# Designing an antibody Fv against spore protein alpha/beta

The target is spore protein alpha/beta from Bacillota, possibly one domain of it: MSRRNRLINPKAEQAMDHLKYEVAKDLGLDDDIRDRGFGEMTTREVGKIGGNMVKKMITIAEEQMANR

The starting antibody Fv is: VH: QVQLVQSGAEVKKPGASVKVSCKGSGYTFTDYIIHWVRQAPGQRLEWIGEIVPVDGEAYYNQKFKGRVTLTVDISASTAYMELSSLRSEDTAVYYCARTDLSNIQSSELDVWGQGTLVTVSS VL: DVVMTQSPLSLPVTPGEPASISCRSSQSLVTSKGNNYLNWYLQKPGQSPQLLIYGASNRASGVPDRFSGSGSGTDFTLKISRVEAEDVGVYYCMQTRGDPSTFGQGTKVEIK

A model of the two together, with the target as the first chain:
Amino acid sequence: MSRRNRLINPKAEQAMDHLKYEVAKDLGLDDDIRDRGFGEMTTREVGKIGGNMVKKMITIAEEQMANR
Amino acid sequence: QVQLVQSGAEVKKPGASVKVSCKGSGYTFTDYIIHWVRQAPGQRLEWIGEIVPVDGEAYYNQKFKGRVTLTVDISASTAYMELSSLRSEDTAVYYCARTDLSNIQSSELDVWGQGTLVTVSS
Amino acid sequence: DVVMTQSPLSLPVTPGEPASISCRSSQSLVTSKGNNYLNWYLQKPGQSPQLLIYGASNRASGVPDRFSGSGSGTDFTLKISRVEAEDVGVYYCMQTRGDPSTFGQGTKVEIK
């Protein structure tokens, strides 16, 4: 059983938290998160943030591969 | 031309399963969420669930949880809905539709498939 | 579930005349930023639904400007300023704030 990409570096955790907030801001959810936190969001809303984070990470990886 | 093209009509017995496909073309499949909506004869539209192709995560209307499975094959730009333990009241037209993954506030269904009639004869 | 209630359920109209469809939700659909999780669809005879209005008031691409949406919170209205023959069908409102998303009963618009 293989593990998927997990954060093992504390600085990577901070970068992932920043990415999550930036994605939420791009989706227009930043005021809601600031006011209510992630805990009051529906499972669907949290899942969509996660999907957008995955998409953004894939885009970054593809740009790095294209630059090699 | 952006399209969602669904598999053809199905006739099933009670207790069977059905799997409906929805193939997207003319756009980047992983940029969109695929929803499933059904319409029984003379009834309103009913949301079944949605799947996020980029990470494969699915979210279900609790009414259908346990009987519906949503999946995707990204390489084929195709989403699937499987409904098990069919009953006569599951007779309906089943639609797939898409929502821009980056537009979660209004979550509008901007393109719809042509619909798939599933008939469950008692 | 959020209950969506449309009125009227049947709306016969004379071509060239206006039409108005009401949609009410059992719970507020507006966020603190003023965004409304309410969309309108038209299902023409024998066709799939098509998007008309999103976010209560924004026309979808390619939708004629005779269609307009208004309202906020729990009360919403779709207006057709001058009904044309191609506008016949069943109009649905849909809320996407609650889980699950839910639709109204539909309003059948037909030429009399």

HC and LC mark residues of the binder's heavy and light chains, numbered sequentially along each chain; all other residues are the target's. All structures and effects on binding here are computed, with none measured in the laboratory.

The site is mostly helical. It offers a basic stretch (Arg44, Lys48, Lys55) interspersed with glycines, a hydrophobic patch (Leu27, Leu29) and an acidic run (Asp30 to Asp32). In the starting design, HC Glu50 forms salt bridges with target Arg44 and Lys48, and HC Asp31 with target Lys55. HC Ile104 rests on the leucine patch, while LC Lys33 pairs with target Asp30.

Each candidate is built on and compared with the current lead, initially the starting design.

## Candidate 1: HC Asp55Asn + HC Ile104Val

This pair gives a poorer predicted binder. In the current lead, HC Asp55 grazes the target's glycine-rich surface, and HC Ile104 in CDR-H3 lies against target Leu27, Leu29 and Lys48. The mutations remove a charge and a methyl group, but without a reliable pose neither can be blamed.

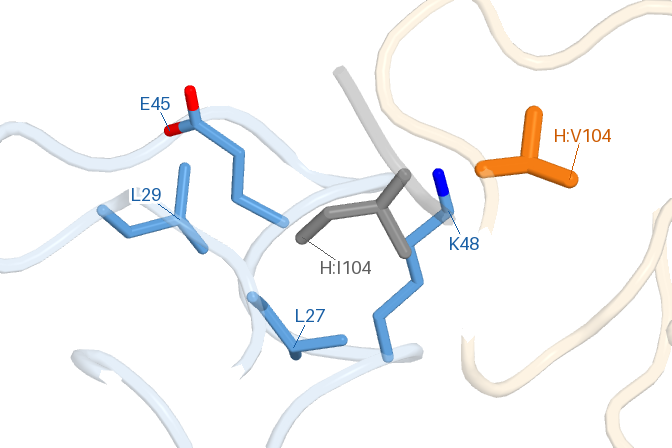
HC Ile104Val beside target Leu27, Leu29, Glu45 and Lys48, with the old side chain gray, the new one orange and target residues blue. The close-ups each come from a single predicted structure, whose polar contacts are dashed; only those that persist from model to model count as bonds in the text.

## Candidate 2: HC Asp31Arg + LC Ser32Gly

The modelled interaction gets weaker. Arginine reverses the CDR-H1 charge that pairs with target Lys55, plausibly turning attraction into repulsion. LC Ser32 only brushes target Asp32, so it seems to have less to lose. The new complex cannot be placed with confidence.

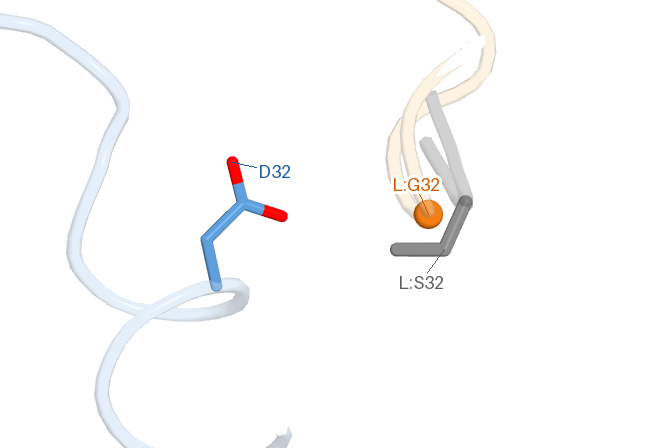
LC Ser32Gly beside target Asp32.

## Candidate 3: HC Thr30Arg + HC Leu101Phe + LC Ser32Gly

The result is a predicted loss. HC Leu101 in CDR-H3 touches target Asn52 and hydrogen-bonds to it through the backbone, while the other two positions make little or no contact. A rigid ring may fit poorly there, although no dependable pose confirms it.

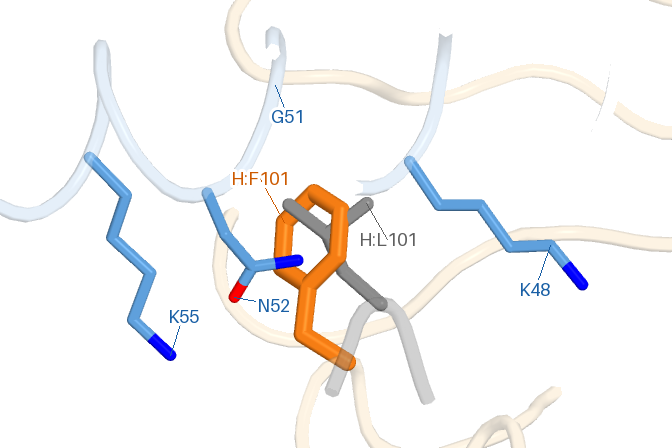
HC Leu101Phe among target Lys48, Gly51, Asn52 and Lys55.

## Candidate 4: HC Ile33Leu + HC Asp55Asn + HC Thr99Glu

This is a better predicted binder, and it becomes the current lead. HC Thr99 in CDR-H3 has no stable contact, whereas glutamate reaches target Arg44 and Lys48 and forms salt bridges with them. HC Leu33 keeps the packing against target Lys48, and HC Asn55 remains peripheral.

Nearby, HC Glu50 gives up its salt bridge to target Arg44, and HC Val52 settles on target Gly47. Placing an acid beside two bases is the likeliest source of the gain, but the three mutations are not tested separately.

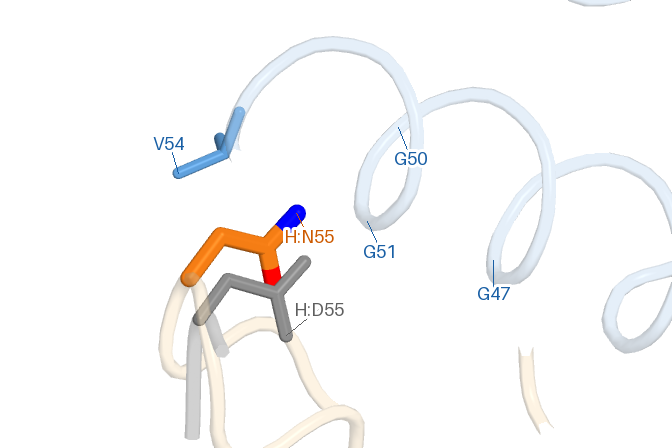
HC Asp55Asn near target Gly47, Gly50, Gly51 and Val54.

## Candidate 5: LC Ser32Arg + LC Arg97His + LC Asp99Phe

Together these weaken the modelled interaction. LC Arg32 picks up a salt bridge to target Asp32 as LC position 97 loses one. In CDR-L3, LC Phe99 still touches target Thr43 but cannot reproduce the aspartate's hydrogen bonds. HC Glu99 also parts from target Arg44, and these polar losses may outweigh the added contacts.

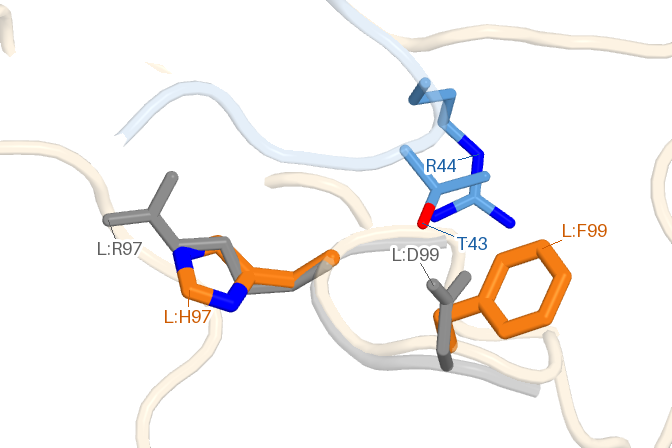
LC Asp99Phe and LC Arg97His near target Thr43 and Arg44, with the old binder laid onto the new pose.

## Candidate 6: HC Val54Ala + HC Tyr59Leu + LC Asp99Thr

The candidate is a poorer predicted binder. Both CDR-H2 side chains shrink: HC Ala54 no longer reaches target Val54, and HC Leu59 keeps target Thr43 but trades Val46 and Gly47 for Arg44. LC Thr99 loses the hydrogen bonds to target Thr43. Thinner helix coverage and lost polar contacts could both contribute.

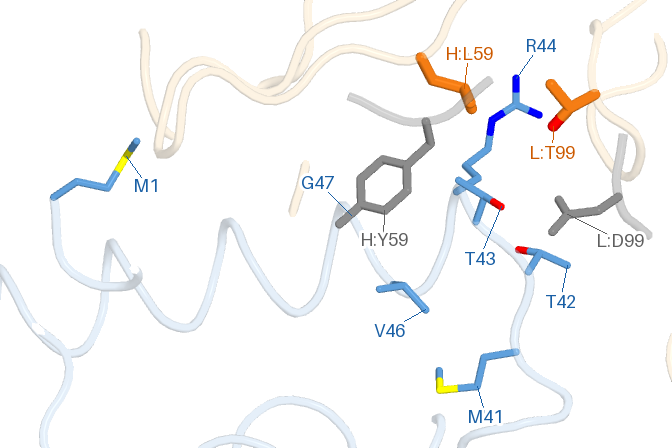
HC Tyr59Leu and LC Asp99Thr around target Thr42, Thr43, Arg44, Val46 and Gly47.

## Candidate 7: LC Tyr37Phe + LC Gly98Arg

Predicted binding is essentially unchanged, so the current lead stays. LC Phe37 sits more firmly against target Arg44 than tyrosine does, while LC Arg98, like glycine, only skims target Thr42. Light-chain salt bridges to target Asp31 and Asp32 disappear, perhaps cancelling the new packing.

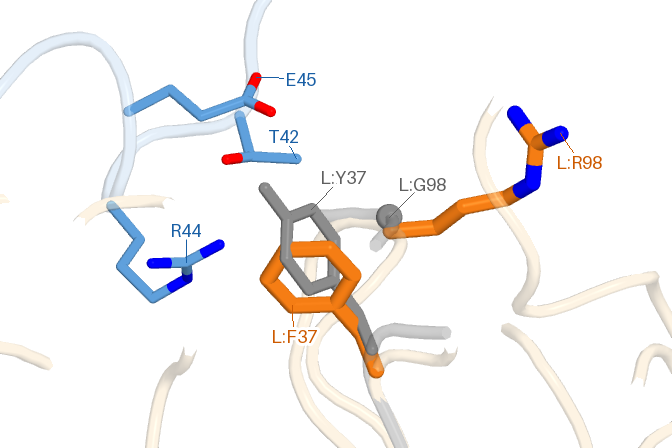
LC Tyr37Phe and LC Gly98Arg near target Thr42, Arg44 and Glu45.

## Candidate 8: HC Glu50Lys + LC Thr31Ile + LC Lys33Phe

A large predicted loss follows, and the pose is unresolved. HC Glu50 in CDR-H2 hydrogen-bonds to the backbone of target Arg44, so lysine would bring like charges together. Phenylalanine in CDR-L1 cannot keep the salt bridges from LC Lys33 to target Asp30 and Asp31. Either change could be costly; LC Thr31 has no lasting contact to lose.

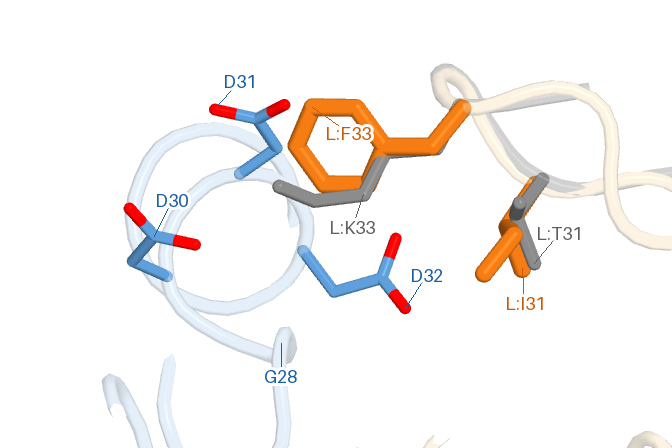
LC Lys33Phe and LC Thr31Ile near target Gly28, Asp30, Asp31 and Asp32, with the variant laid onto the earlier pose.

## Candidate 9: HC Ser102Phe + HC Ile104Val

The modelled interaction gets stronger, and both CDR-H3 mutations are carried forward. HC Ser102 scarcely reaches the target, but phenylalanine lies against target Lys55, whose long aliphatic stem suits an aromatic ring. HC Val104 keeps the isoleucine's packing partners and adds a backbone hydrogen bond to target Arg44. HC Thr30 and HC Val54 also engage target Lys55.

The same valine appears in candidate 1, so a losing combination need not condemn each of its parts.

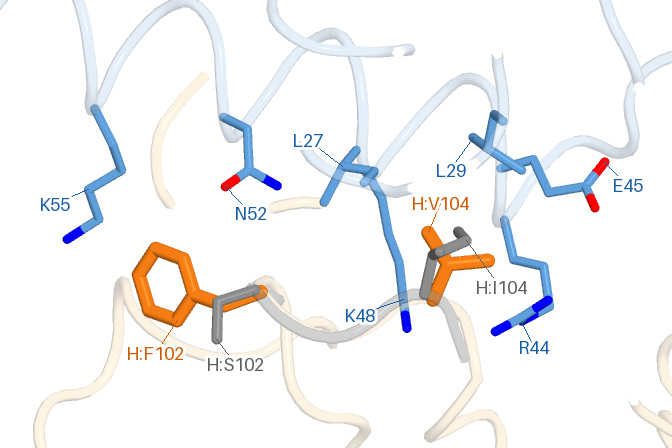
HC Ile104Val and HC Ser102Phe with target Leu27, Leu29, Arg44, Glu45, Lys48, Asn52 and Lys55.

## Candidate 10: HC Leu33His + HC Asn55Gln + LC Arg97Met

This is a far poorer predicted binder. A polar ring replaces the leucine resting on target Lys48, methionine removes the charge that now pairs with target Glu45, and the peripheral HC Asn55 grows longer. With no trustworthy pose, their shares in the loss are unknown.

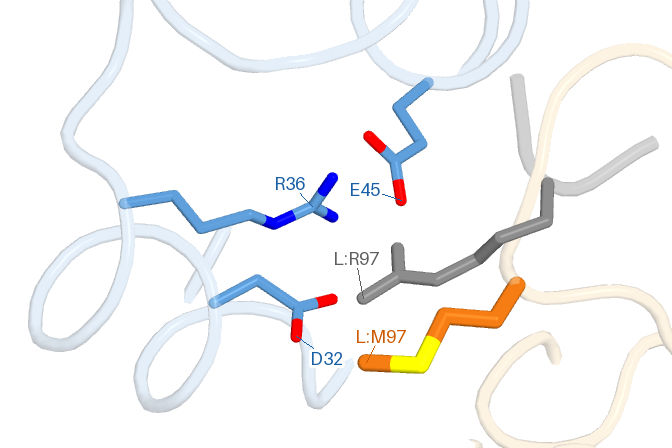
LC Arg97Met near target Asp32, Arg36 and Glu45.

## Candidate 11: HC Glu99Ser + LC Lys33Asn

The modelled interaction becomes much weaker. Shorter, neutral side chains replace the acid bridging target Arg44 and Lys48 and the base bridging target Asp30 and Asp31. Lost charge pairing on both patches is a reasonable inference, though the new geometry is uncertain.

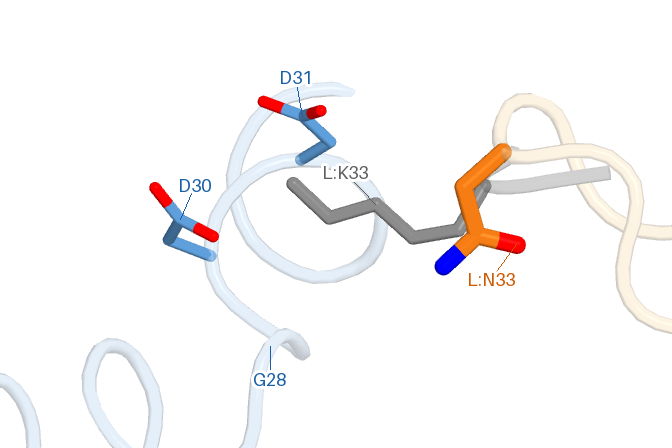
LC Lys33Asn near target Gly28, Asp30 and Asp31, with the variant laid onto the earlier pose.

## Candidate 12: HC Leu33Ala + HC Glu99Ser + HC Val104Ile

Here the predicted loss is large, with no convincing pose. All three original side chains touch target Lys48. Alanine offers it less surface and serine offers no counter-charge, so that lysine probably loses much of its support. The return to isoleucine cannot be judged separately.

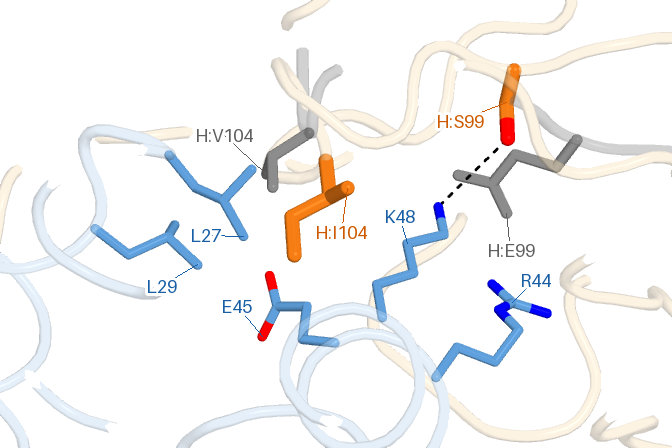
HC Val104Ile and HC Glu99Ser with target Leu27, Leu29, Arg44, Glu45 and Lys48.

## Candidate 13: HC Tyr59Gln + LC Lys33Asn

The pair makes a much poorer predicted binder. HC Gln59 hydrogen-bonds to target Thr43 but abandons the ring's packing on Val46 and Gly47. LC Asn33 exchanges salt bridges for hydrogen bonds to the backbone of target Asp26 and Leu27. The pose shifts, and CDR-H1 loses contacts with target Lys48 and Lys55. The new hydrogen bonds apparently do not compensate.

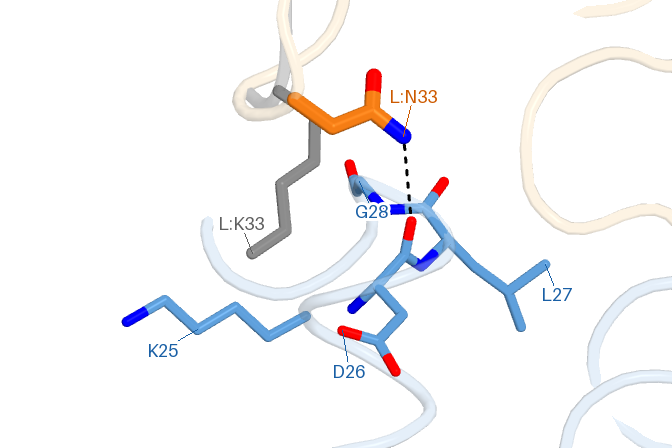
LC Lys33Asn near target Lys25, Asp26, Leu27 and Gly28, with the old binder laid onto the new pose.

## Candidate 14: HC Gln105Glu + HC Glu108Ala + LC Tyr37Leu

A predicted gain makes this the current lead. Direct contacts explain little: in CDR-H3, HC Glu105 just grazes target Gly28 and HC Ala108 has no steady partner, while LC Leu37, like tyrosine, brushes target Arg44. The benefit may be indirect, since HC Ser107 now hydrogen-bonds to target Arg44 and Lys48, and LC Ser32 settles against target Asp32.

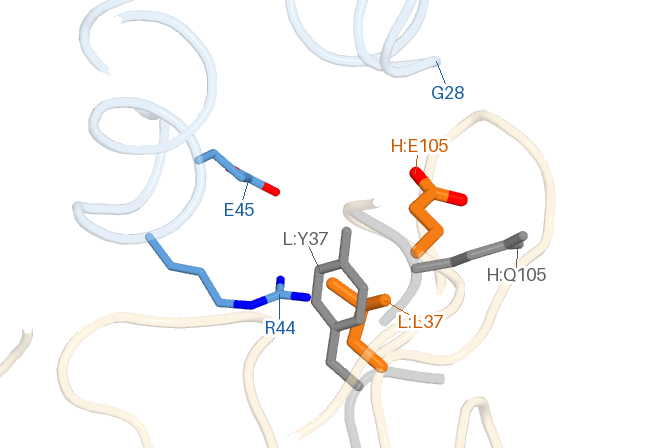
HC Gln105Glu and LC Tyr37Leu near target Gly28, Arg44 and Glu45.

## Candidate 15: HC Val52His + HC Gly56Glu + LC Ser32Asn

Predicted binding falls sharply. HC Val52 lies on target Gly47, LC Ser32 hydrogen-bonds to target Asp32 and Asp35, and HC Gly56 has no regular contact. Every replacement is larger, so crowding is plausible, but there is no reliable pose to check.

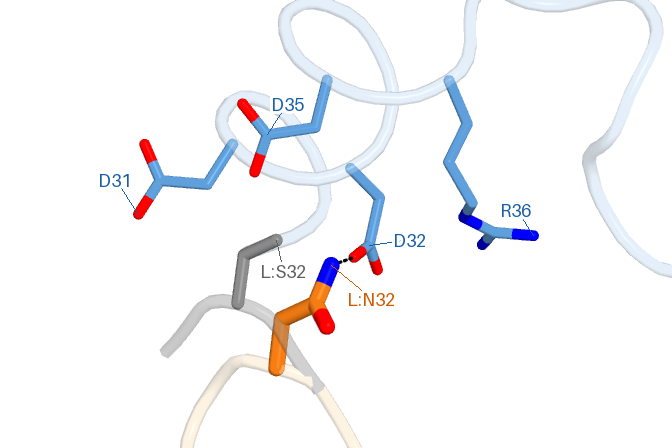
LC Ser32Asn beside target Asp31, Asp32, Asp35 and Arg36.

## Candidate 16: HC Glu99Ser + HC Val104Ile + LC Gly98Glu

The modelled interaction is far weaker, and its geometry unclear. Serine cannot form salt bridges with target Arg44 and Lys48, isoleucine adds bulk at the leucine patch, and glutamate adds charge near target Thr42. HC Glu99Ser is common to this loss and those of candidates 11 and 12, which implicates it without isolating it.

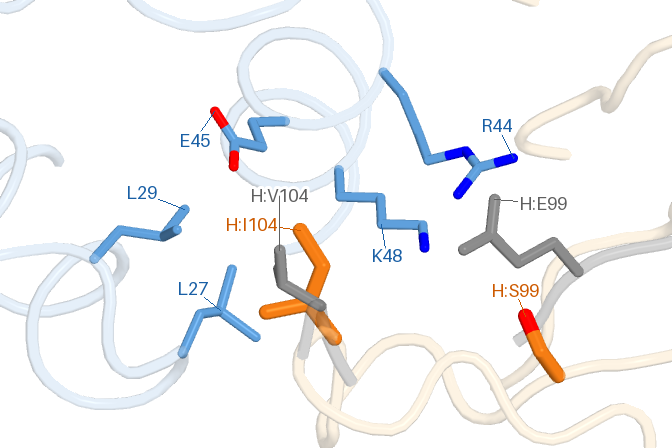
HC Val104Ile and HC Glu99Ser facing target Leu27, Leu29, Arg44, Glu45 and Lys48.

## Candidate 17: HC Tyr59Leu + HC Asn103Glu

These mutations bring a large predicted loss, without a credible pose. Leucine may be unable to match the tyrosine's broad cover over target Thr43, Val46 and Gly47, as candidate 6 suggests. HC Asn103 bonds to target Lys48 through its backbone, so that contact says little about the effect of glutamate.

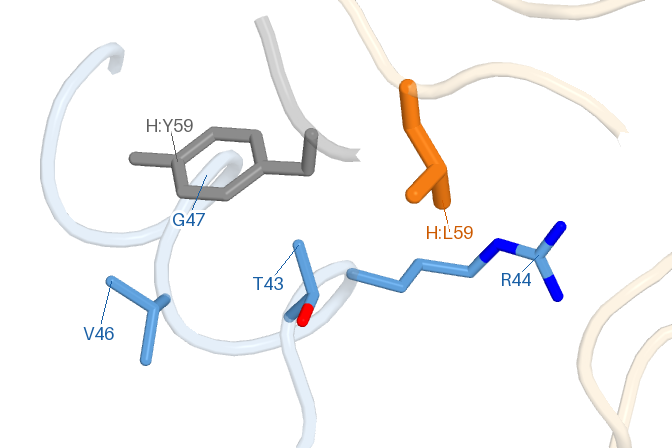
HC Tyr59Leu beside target Thr43, Arg44, Val46 and Gly47.

## Candidate 18: HC Glu50Ile + HC Phe102Arg

The outcome is a poorer predicted binder. HC Ile50 cannot make the glutamate's hydrogen bonds to target Thr43 and the Arg44 backbone. HC Arg102 leaves target Lys55, perhaps through charge repulsion, and HC Thr30 loses its hydrogen bond there too. Either mutation may be responsible.

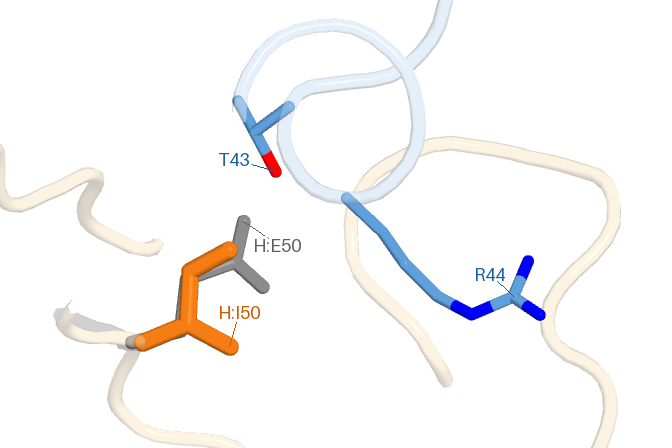
HC Glu50Ile beside target Thr43 and Arg44.

## The final design and what the target wants

Candidate 14 is the best overall, a far better predicted binder than the start, with a confidently modelled interface. It carries HC Ile33Leu + HC Asp55Asn + HC Thr99Glu + HC Ser102Phe + HC Ile104Val + HC Gln105Glu + HC Glu108Ala + LC Tyr37Leu.

Its sequence is: VH: QVQLVQSGAEVKKPGASVKVSCKGSGYTFTDYLIHWVRQAPGQRLEWIGEIVPVNGEAYYNQKFKGRVTLTVDISASTAYMELSSLRSEDTAVYYCAREDLFNVESSALDVWGQGTLVTVSS VL: DVVMTQSPLSLPVTPGEPASISCRSSQSLVTSKGNNLLNWYLQKPGQSPQLLIYGASNRASGVPDRFSGSGSGTDFTLKISRVEAEDVGVYYCMQTRGDPSTFGQGTKVEIK

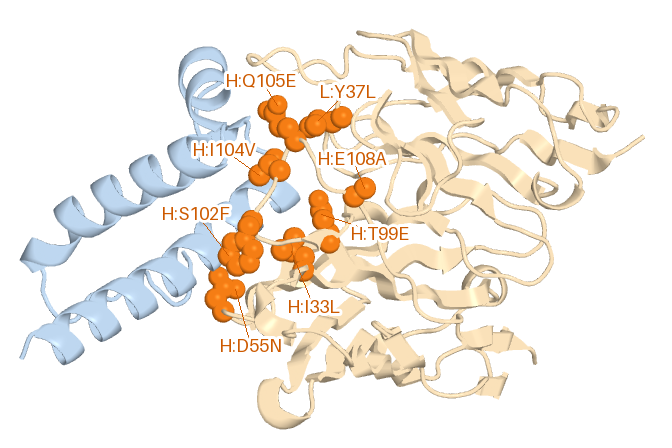
The whole final complex, with the target pale blue, the binder pale orange and side chains that differ from the start as orange spheres.

The predictions favor matching each charged patch with its opposite: HC Glu99 at target Arg44 and Lys48, HC Asp31 at target Lys55, and LC Lys33 at target Asp30 and Asp31. They also favor hydrogen-bond acceptors at HC Glu50 and LC Asp99 around target Thr43, and a small polar LC Ser32 beside the acidic run.

For packing, they favor aromatic HC Tyr59 over the helix and HC Phe102 on target Lys55. Aliphatic side chains complete the fit: HC Leu33 and HC Leu101 at target Lys48, HC Val52 and HC Val54 over the glycines, and HC Val104 on the leucine patch.

Because every candidate combines mutations, these preferences are inferences. The predictions disfavor neutralizing or reversing the paired charges, replacing the aromatic contacts, and enlarging small residues that already fit closely.